Side-chain changes in an antibody Fv against a Solimonas DUF1508 protein

The target is a DUF1508 domain-containing protein from Solimonas: MAKANYFIRVIHKGREKDYFDFWRRNSTTNAAGEQLNADLVGFEVTQSGNDADDAIASVRRKHAGLQIDTQSVRVDEAA

The starting antibody Fv, numbered sequentially along each chain, is: VH: QITLKESGPTLVKPTQTLTLTCTFSGFSLDTEGTRISWIRQPPGKALEWLALIFWDDEKSNNPSLKSRLTVTKDTSKNQVVLTMTNMDPVDTATYYCARSFGFIPLSYWGQGTLVTVSS VL: DIQMTQSPSSLSTSVGDRVTITCRASQGVVFAVAWYQQKPGKAPKLLIYEATHLLSGVASRFSGSGSGTDFTFTISSLQPEDVATYFCQQEWTRHWTFGQGTKLEIK

Structure prediction before any mutation:
């Protein structure tokens, strides 16, 4: 079985509530008045894997201590 | 001051489409941070979230019911409408609409309406 | 989707006792858990959101804790008016899911 590439969002340390507010509640600012955007709250990686779970496990190893948004995972269909 | 009330039929036959209206007052659905949910509860059982509509018209439906559910809003009438197709006796439940705002999830609920699905 | 499993499913205890209800998520929900109280024939009432935040106007004997997959709801000293069914809910995903409920009674 050929591996595929997956896009996975990882949450910046200490930005878990901001990530949640931005991506789940469509919030544009946090309680402190800071403007939220995708890059402030997290970052996206491309990860090769046999399937989505394999890719997630690899990202967990690479970014130990950070939360991963498992709902964000999608396969890269280009290539 | 914030109120929500569900209205619609209380008896529906199998295969029919259910249409429920949530009429609310004391807030505008267009205010940033405002969200309306539909939730149901079969008699004596757990709550089940059905659908969510945001102030900016973004929607999210329960994936196990996704093809059966439509949620729309009419801000000028202060209404949100749930349509659920192909009703079955297992869909018998009390249906609630409820409001979320900002960081606070379901803090204002309607009284609920019991919908019975039977022949 | 994320299952929320409550324990116990029912509980009978005395006025003044400490009550503890737990909720376990099948996947990590970070902090995004709410707790509701529901009395017979009534809509649920929100008590706690984001695991620990007490909603304004809710009695201070109610509290919540936990993160990740394991969450706890506590009533420090049970009062007669606390007889109800209690539900946890995760809102980490957009497919919100509720626990099956814990029915609380007085002996």
């Amino acid at each position: 079985m050929a591996k595929a590439n997956y896009f996975i969002r990882v949450i910046h340390k200490g930005r878990e509530k901001d990530y949640f507010d931005f991506w789940r509640r469509n919030s544009t600012t946090n309680a402190a008045g800071e403007q939220l955007n995708a890059d402030l709250v997290g970052f996206e990686v491309t990860q090769s894997g046999n399937d989505a779970d394999d890719a997630i496990a690899s990202v967990r190893r690479k970014h130990a201590g950070l939360q991963i948004d498992t709902q964000s995972v999608r396969v890269d269909e280009a290539a | 001051q914030i109120t929500l009330k569900e209205s619609g039929p209380t008896l529906v036959k199998p295969t029919q489409t259910l249409t429920l209206t949530c009429t609310f007052s004391g807030f505008s659905l267009d205010t940033e941070g405002t969200r309306i949910s539909w939730i149901r509860q079969p008699p004596g059982k757990a709550l089940e979230w059905l659908a969510l509509i945001f102030w900016d018209d973004e929607k999210s439906n329960n994936p196990s019911l996704k093809s059966r559910l439509t949620v729309t809003k009419d801000t000028s009438k202060n209404q949100v409408v749930l349509t659920m197709t192909n009703m079955d006796p297992v869909d018998t439940a009390t249906y609630y609409c409820a409001r979320s705002f900002g960081f606070i999830p379901l803090s204002y609920w309607g009284q609920g309406t019991l919908v019975t699905v039977s022949s | 989707d994320i299952q929320m499993t409550q324990s116990p499913s029912s509980l009978s205890t005395s006025v003044g006792d400490r009550v503890t209800i737990t909720c376990r998520a099948s996947q990590g929900v970070v902090f995004a858990v709410a707790w509701y109280q529901q009395k017979p024939g009534k809509a649920p009432k929100l008590l706690i959101y984001e695991a620990t935040h007490l909603l304004s106007g809710v009695a201070s004997r109610f509290s919540g804790s936990g993160s990740g997959t394991d969450f706890t709801f506590t009533i420090s000293s049970l009062q007669p008016e606390d007889v109800a069914t209690y539900f946890c809910q995760q809102e980490w995903t957009r497919h919100w899911t509720f626990g099956q409920g814990t029915k609380l009674e007085i002996k």

Nothing here is measured in a lab: the structures and the effects on binding are all computational predictions.

The first round makes the change light E50→Q. The glutamate forms salt bridges with target K17 and R25, while sitting near the like charge of target D21. Would I regret ordering this one? Probably, since predicted binding gets far worse. The variant has no reliable placement on the target. Glutamine keeps roughly the same shape but drops the charge, so the salt bridges likely outweigh any repulsion from D21. The starting design stays as the template, the best design so far, on which each change is made.

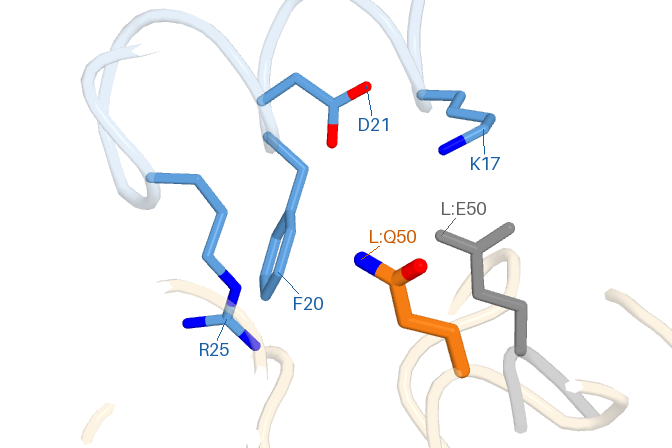
Light E50→Q, with the old side chain in gray, the new one in orange, and target K17, F20, D21 and R25 in blue. Only one of the repeated predictions is pictured each time, with dashes for its possible hydrogen bonds; the text counts only contacts that most of the models share.

Heavy R35 rests against target R25, putting positive charge beside positive charge. What's the verdict on heavy R35→E? Unfavourable, with weaker predicted binding, so the arginine stays. No dependable bound arrangement emerges, and the original contacts don't explain why a seemingly complementary charge does worse.

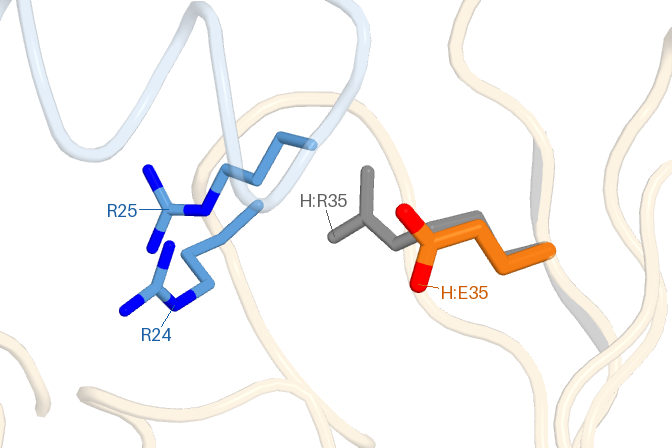
Heavy R35→E, laid onto the template's pose, beside target R24 and R25.

Heavy F103 touches target D21, R25 and A31, and its backbone hydrogen-bonds to R25. Does heavy F103→Y give the target a stronger partner than the template? No, about an equivalent one by prediction, and the change is left behind. Tyrosine keeps the backbone bond and still lies against R25, though no longer against D21 or A31. The added hydroxyl apparently finds nothing useful to do.

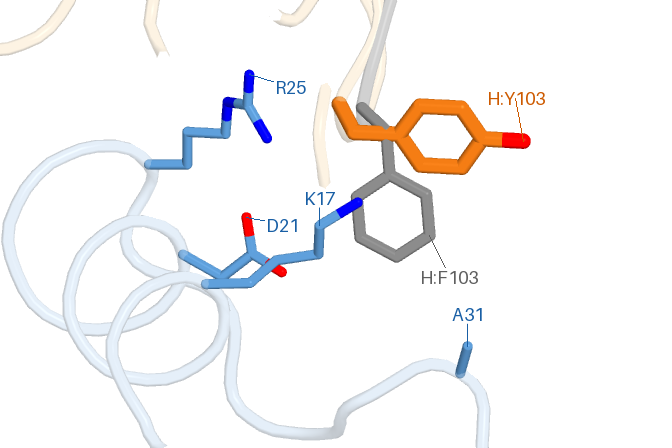
Heavy F103→Y with target K17, D21, R25 and A31.

Light W92 lies against target I11 and F20, with a hydrogen bond from its backbone to target R24. Is light W92→V something I'd regret ordering? Very likely, as computed binding is far weaker. The tryptophan stays. The variant's contacts can't be read with confidence, but valine is probably too small to cover the hydrophobic surface that the broad indole ring reaches.

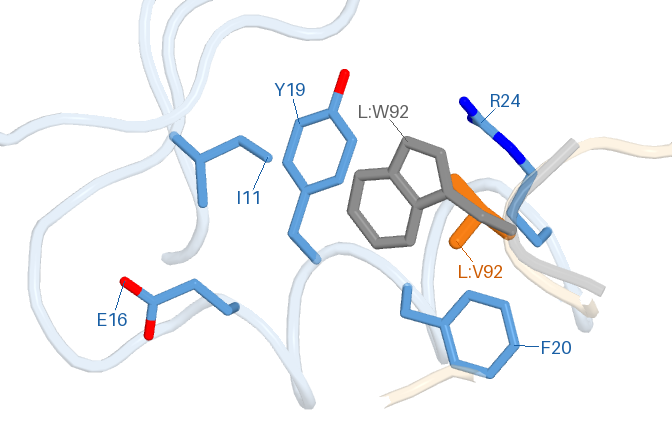
Light W92→V, overlaid on the template's pose, with target I11, E16, Y19, F20 and R24.

Light E50→I replaces the glutamate that pairs with target K17 and R25 with a branched hydrocarbon. What's the verdict? Strongly unfavourable, with much weaker predicted binding, and the template is unchanged. How this variant would sit on the target is uncertain. Isoleucine offers neither charge nor hydrogen bonds from its side chain, which likely makes it a poor neighbour for those positive residues.

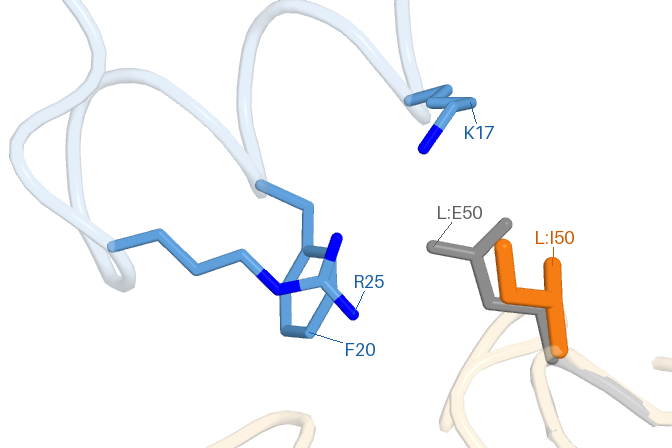
Light E50→I, laid onto the template's pose, near target K17, F20 and R25.

Light V30, in the first light-chain binding loop, touches target E16 and Q67. Does light V30→L make a stronger partner? Yes, it is predicted to, and this variant becomes the template. Leucine touches the same target residues, so the gain doesn't come from a new partner. Its extra reach may simply let it fit more snugly against them.

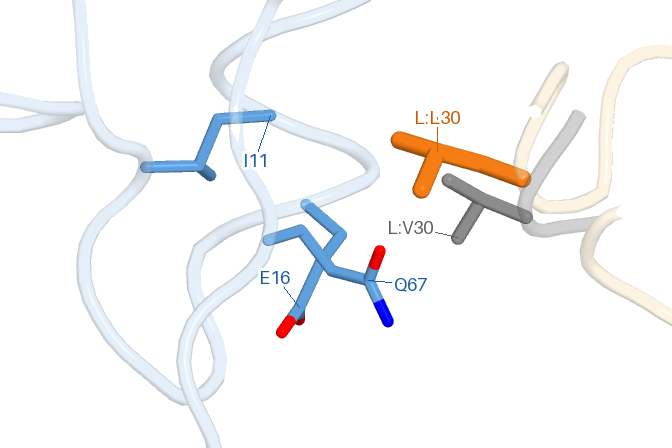
Light V30→L with target I11, E16 and Q67.

In the new template, heavy W55 leans on target N26. Would I regret ordering heavy W55→S? Probably, because modelled binding gets worse, so the template keeps its tryptophan. Serine makes no lasting contact with the target. It seems too short to reach the loop that the ring rests against.

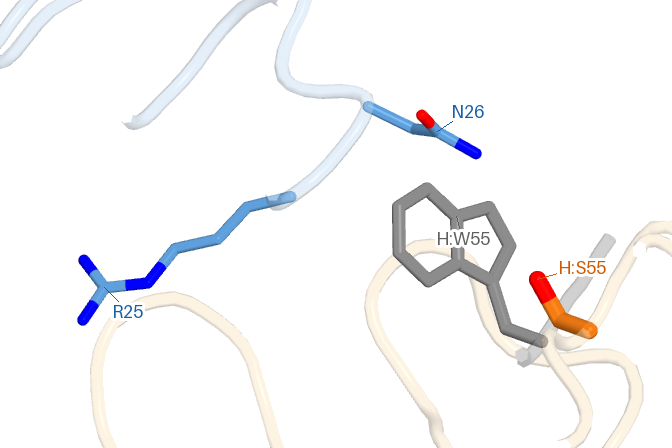
Heavy W55→S with target R25 and N26.

Light E50→N puts a shorter, neutral amide in place of the acid that bridges target K17 and R25. How does it fare? Very unfavourably, with far weaker predicted binding, and E50 stays. The variant doesn't settle into a trustworthy bound position. Taken with glutamine and isoleucine, this suggests that neither polarity nor bulk can stand in for negative charge here.

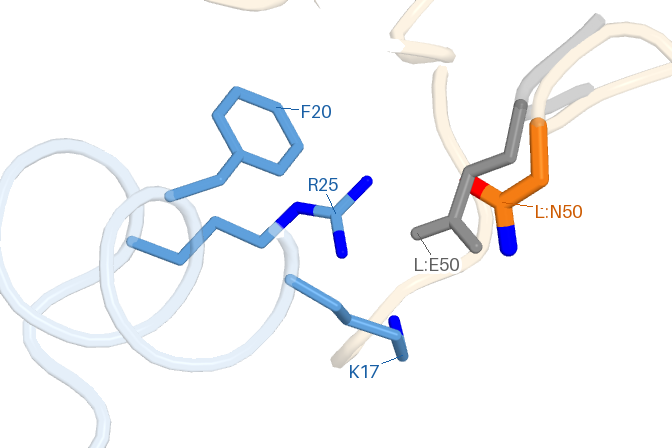
Light E50→N, overlaid on the template's pose, with target K17, F20 and R25.

Light A32 sets its methyl group against target F20. Does light A32→L give the target a stronger partner than the template? No, a far weaker one in the prediction, so the alanine remains. The complex is too uncertain to assign new contacts. A plausible reading is that the space beside F20 is already full, and leucine pushes the surfaces apart.

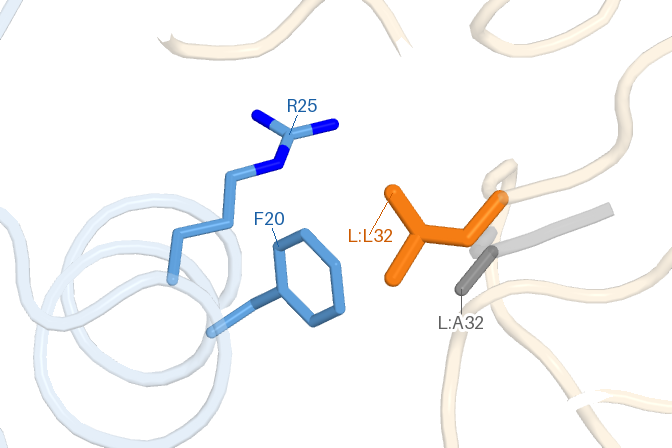
Light A32→L with target F20 and R25.

Heavy E32 only grazes target T28 in the current template. Is heavy E32→Y an order I'd regret? Not really, as predicted binding is about the same, though the change isn't carried forward. Tyrosine lies against target S27 and hydrogen-bonds to both the backbone and the side chain of T28. These contacts bring no clear gain, perhaps because they only replace bonds the loop would otherwise make with water.

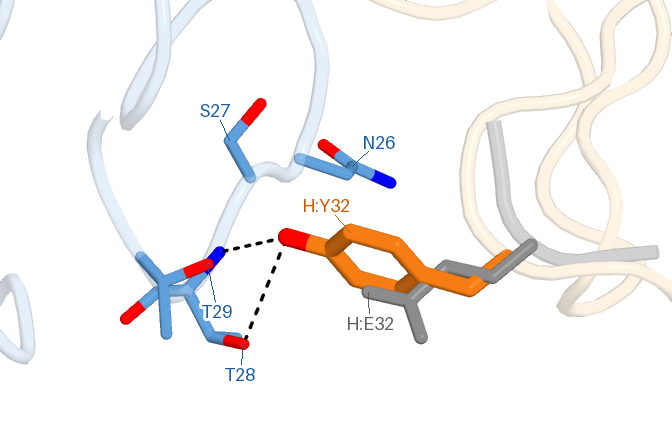
Heavy E32→Y with target N26, S27, T28 and T29.

Heavy F103, in the third heavy-chain binding loop, now rests on target D21 and keeps its backbone bond to target R25. What's the verdict on heavy F103→S? Very favourable: predicted binding improves greatly, and serine joins light L30 in the template. It holds the backbone bond and adds a hydrogen bond to target K17, while light W92 gains contact with target R24. A polar side chain likely suits this charged patch better than an aromatic ring, and removing the ring may let the interface settle closer.

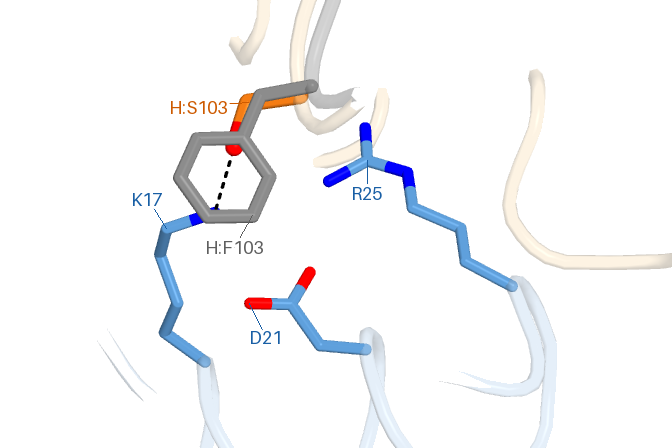
Heavy F103→S with target K17, D21 and R25.

Light L30 sits against target Q67 in this template. Does light L30→S make a stronger partner? No, the prediction is for a much weaker one, and leucine stays. Serine hydrogen-bonds to Q67, but light W92 loses its contacts with target R24 and D69. Since leucine also beats valine, nonpolar bulk here seems to help seat the surrounding interface in a way that a hydrogen bond can't.

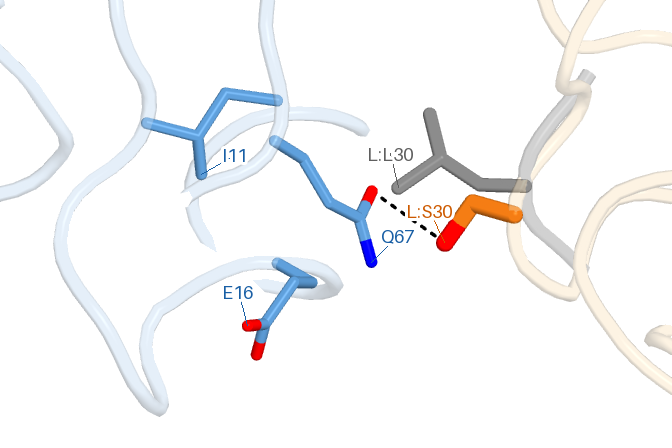
Light L30→S with target I11, E16 and Q67.

Light R94 hydrogen-bonds to target N26 and to the backbone of target W23 and R24. Would I regret ordering light R94→K? No, it improves computed binding, and lysine enters the template. It keeps the bond to N26 and trades the backbone bonds for a place against R24. Elsewhere, light I2 in the framework comes into contact with target Q71. The slimmer tip may fit this loop more easily while preserving the positive charge.

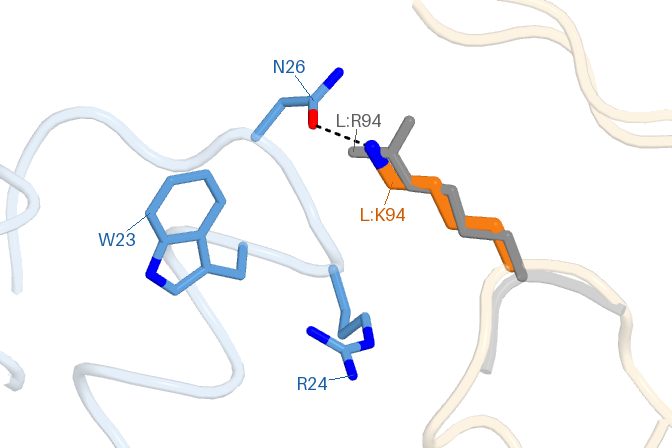
Light R94→K with target W23, R24 and N26.

Heavy S103 now hydrogen-bonds to target K17 and R25, in addition to its backbone bond to R25. What's the verdict on heavy S103→D? Neutral, with predicted binding about unchanged, so serine stays. Aspartate keeps the backbone bond and forms salt bridges with K17 and R25, but it also sits near target D21. That repulsion, along with the cost of stripping water from a charge, may cancel the benefit.

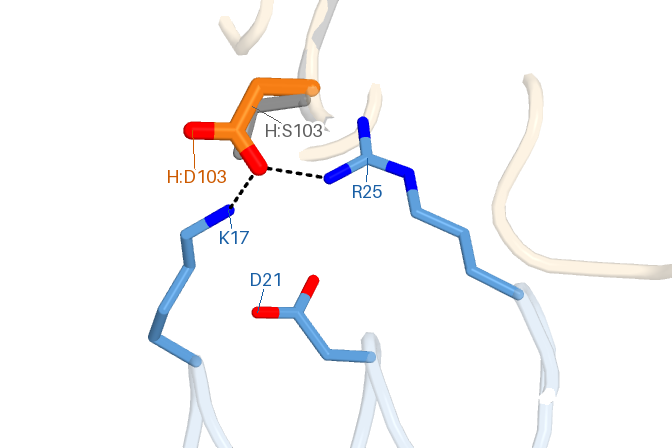
Heavy S103→D with target K17, D21 and R25.

Heavy S103→E swaps the same serine, bonded to target K17 and R25, for a longer acid. Does the target get a stronger partner? No, a roughly equivalent one is predicted, and the template stands. Glutamate forms a salt bridge with K17 and retains the backbone bond, while heavy R35 loses its contact with R25. As with aspartate, charge seems to add little beyond what serine's hydroxyl supplies.

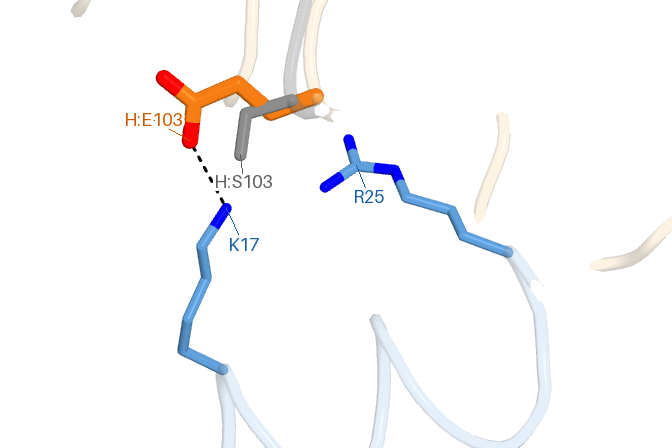
Heavy S103→E with target K17 and R25.

Heavy W55 still rests against target N26. Is heavy W55→Y something I'd regret ordering? Not really, since expected binding is much the same, and the template keeps tryptophan. Tyrosine lies against N26 and hydrogen-bonds to its backbone, while heavy S103 loses a hydrogen bond to target R25. Given the weaker result with serine at position 55, what likely matters is a ring large enough to reach N26.

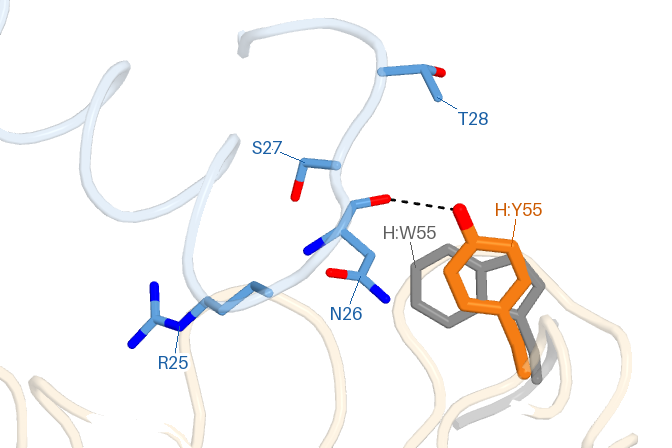
Heavy W55→Y with target R25, N26, S27 and T28.

The best design of the series carries light V30→L, heavy F103→S and light R94→K, and is predicted to bind far better than the start. Its sequence is: VH: QITLKESGPTLVKPTQTLTLTCTFSGFSLDTEGTRISWIRQPPGKALEWLALIFWDDEKSNNPSLKSRLTVTKDTSKNQVVLTMTNMDPVDTATYYCARSFGSIPLSYWGQGTLVTVSS VL: DIQMTQSPSSLSTSVGDRVTITCRASQGVLFAVAWYQQKPGKAPKLLIYEATHLLSGVASRFSGSGSGTDFTFTISSLQPEDVATYFCQQEWTKHWTFGQGTKLEIK

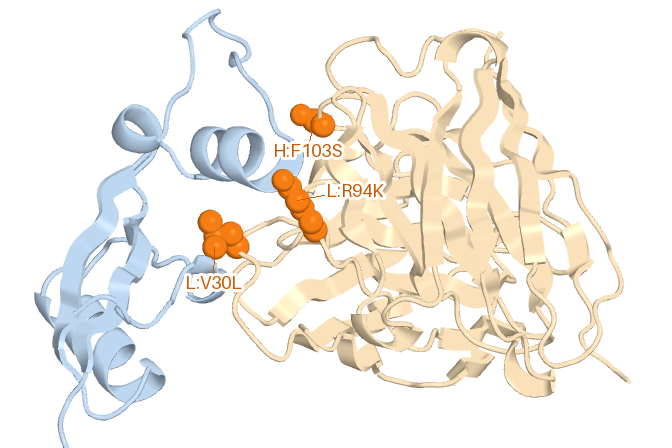
The whole final complex, with the target in pale blue, the binder in pale orange and the side chains that differ from the start as orange spheres.

So what does this target want from a binder? At the charged patch of target K17, D21 and R25, the predictions favour glutamate at light 50, with light E91, which no round changes, also pairing with R25. At heavy 103 they favour a polar, non-aromatic side chain: serine, aspartate and glutamate do about equally well.

Around target F20, the predictions favour a large tryptophan at light 92 and a small alanine at light 32, with leucine at light 30 against target E16 and Q67. Near target R24 and N26, they prefer lysine to arginine at light 94, and an aromatic ring, either tryptophan or tyrosine, at heavy 55. Heavy 32 accepts glutamate or tyrosine.

The predictions argue against removing the charge at light 50, shrinking light 30 or light 92, crowding light 32, losing the ring at heavy 55 and reversing the charge at heavy 35. Overall, they reward a side chain whose size and chemistry match its patch more reliably than one that merely adds a hydrogen bond.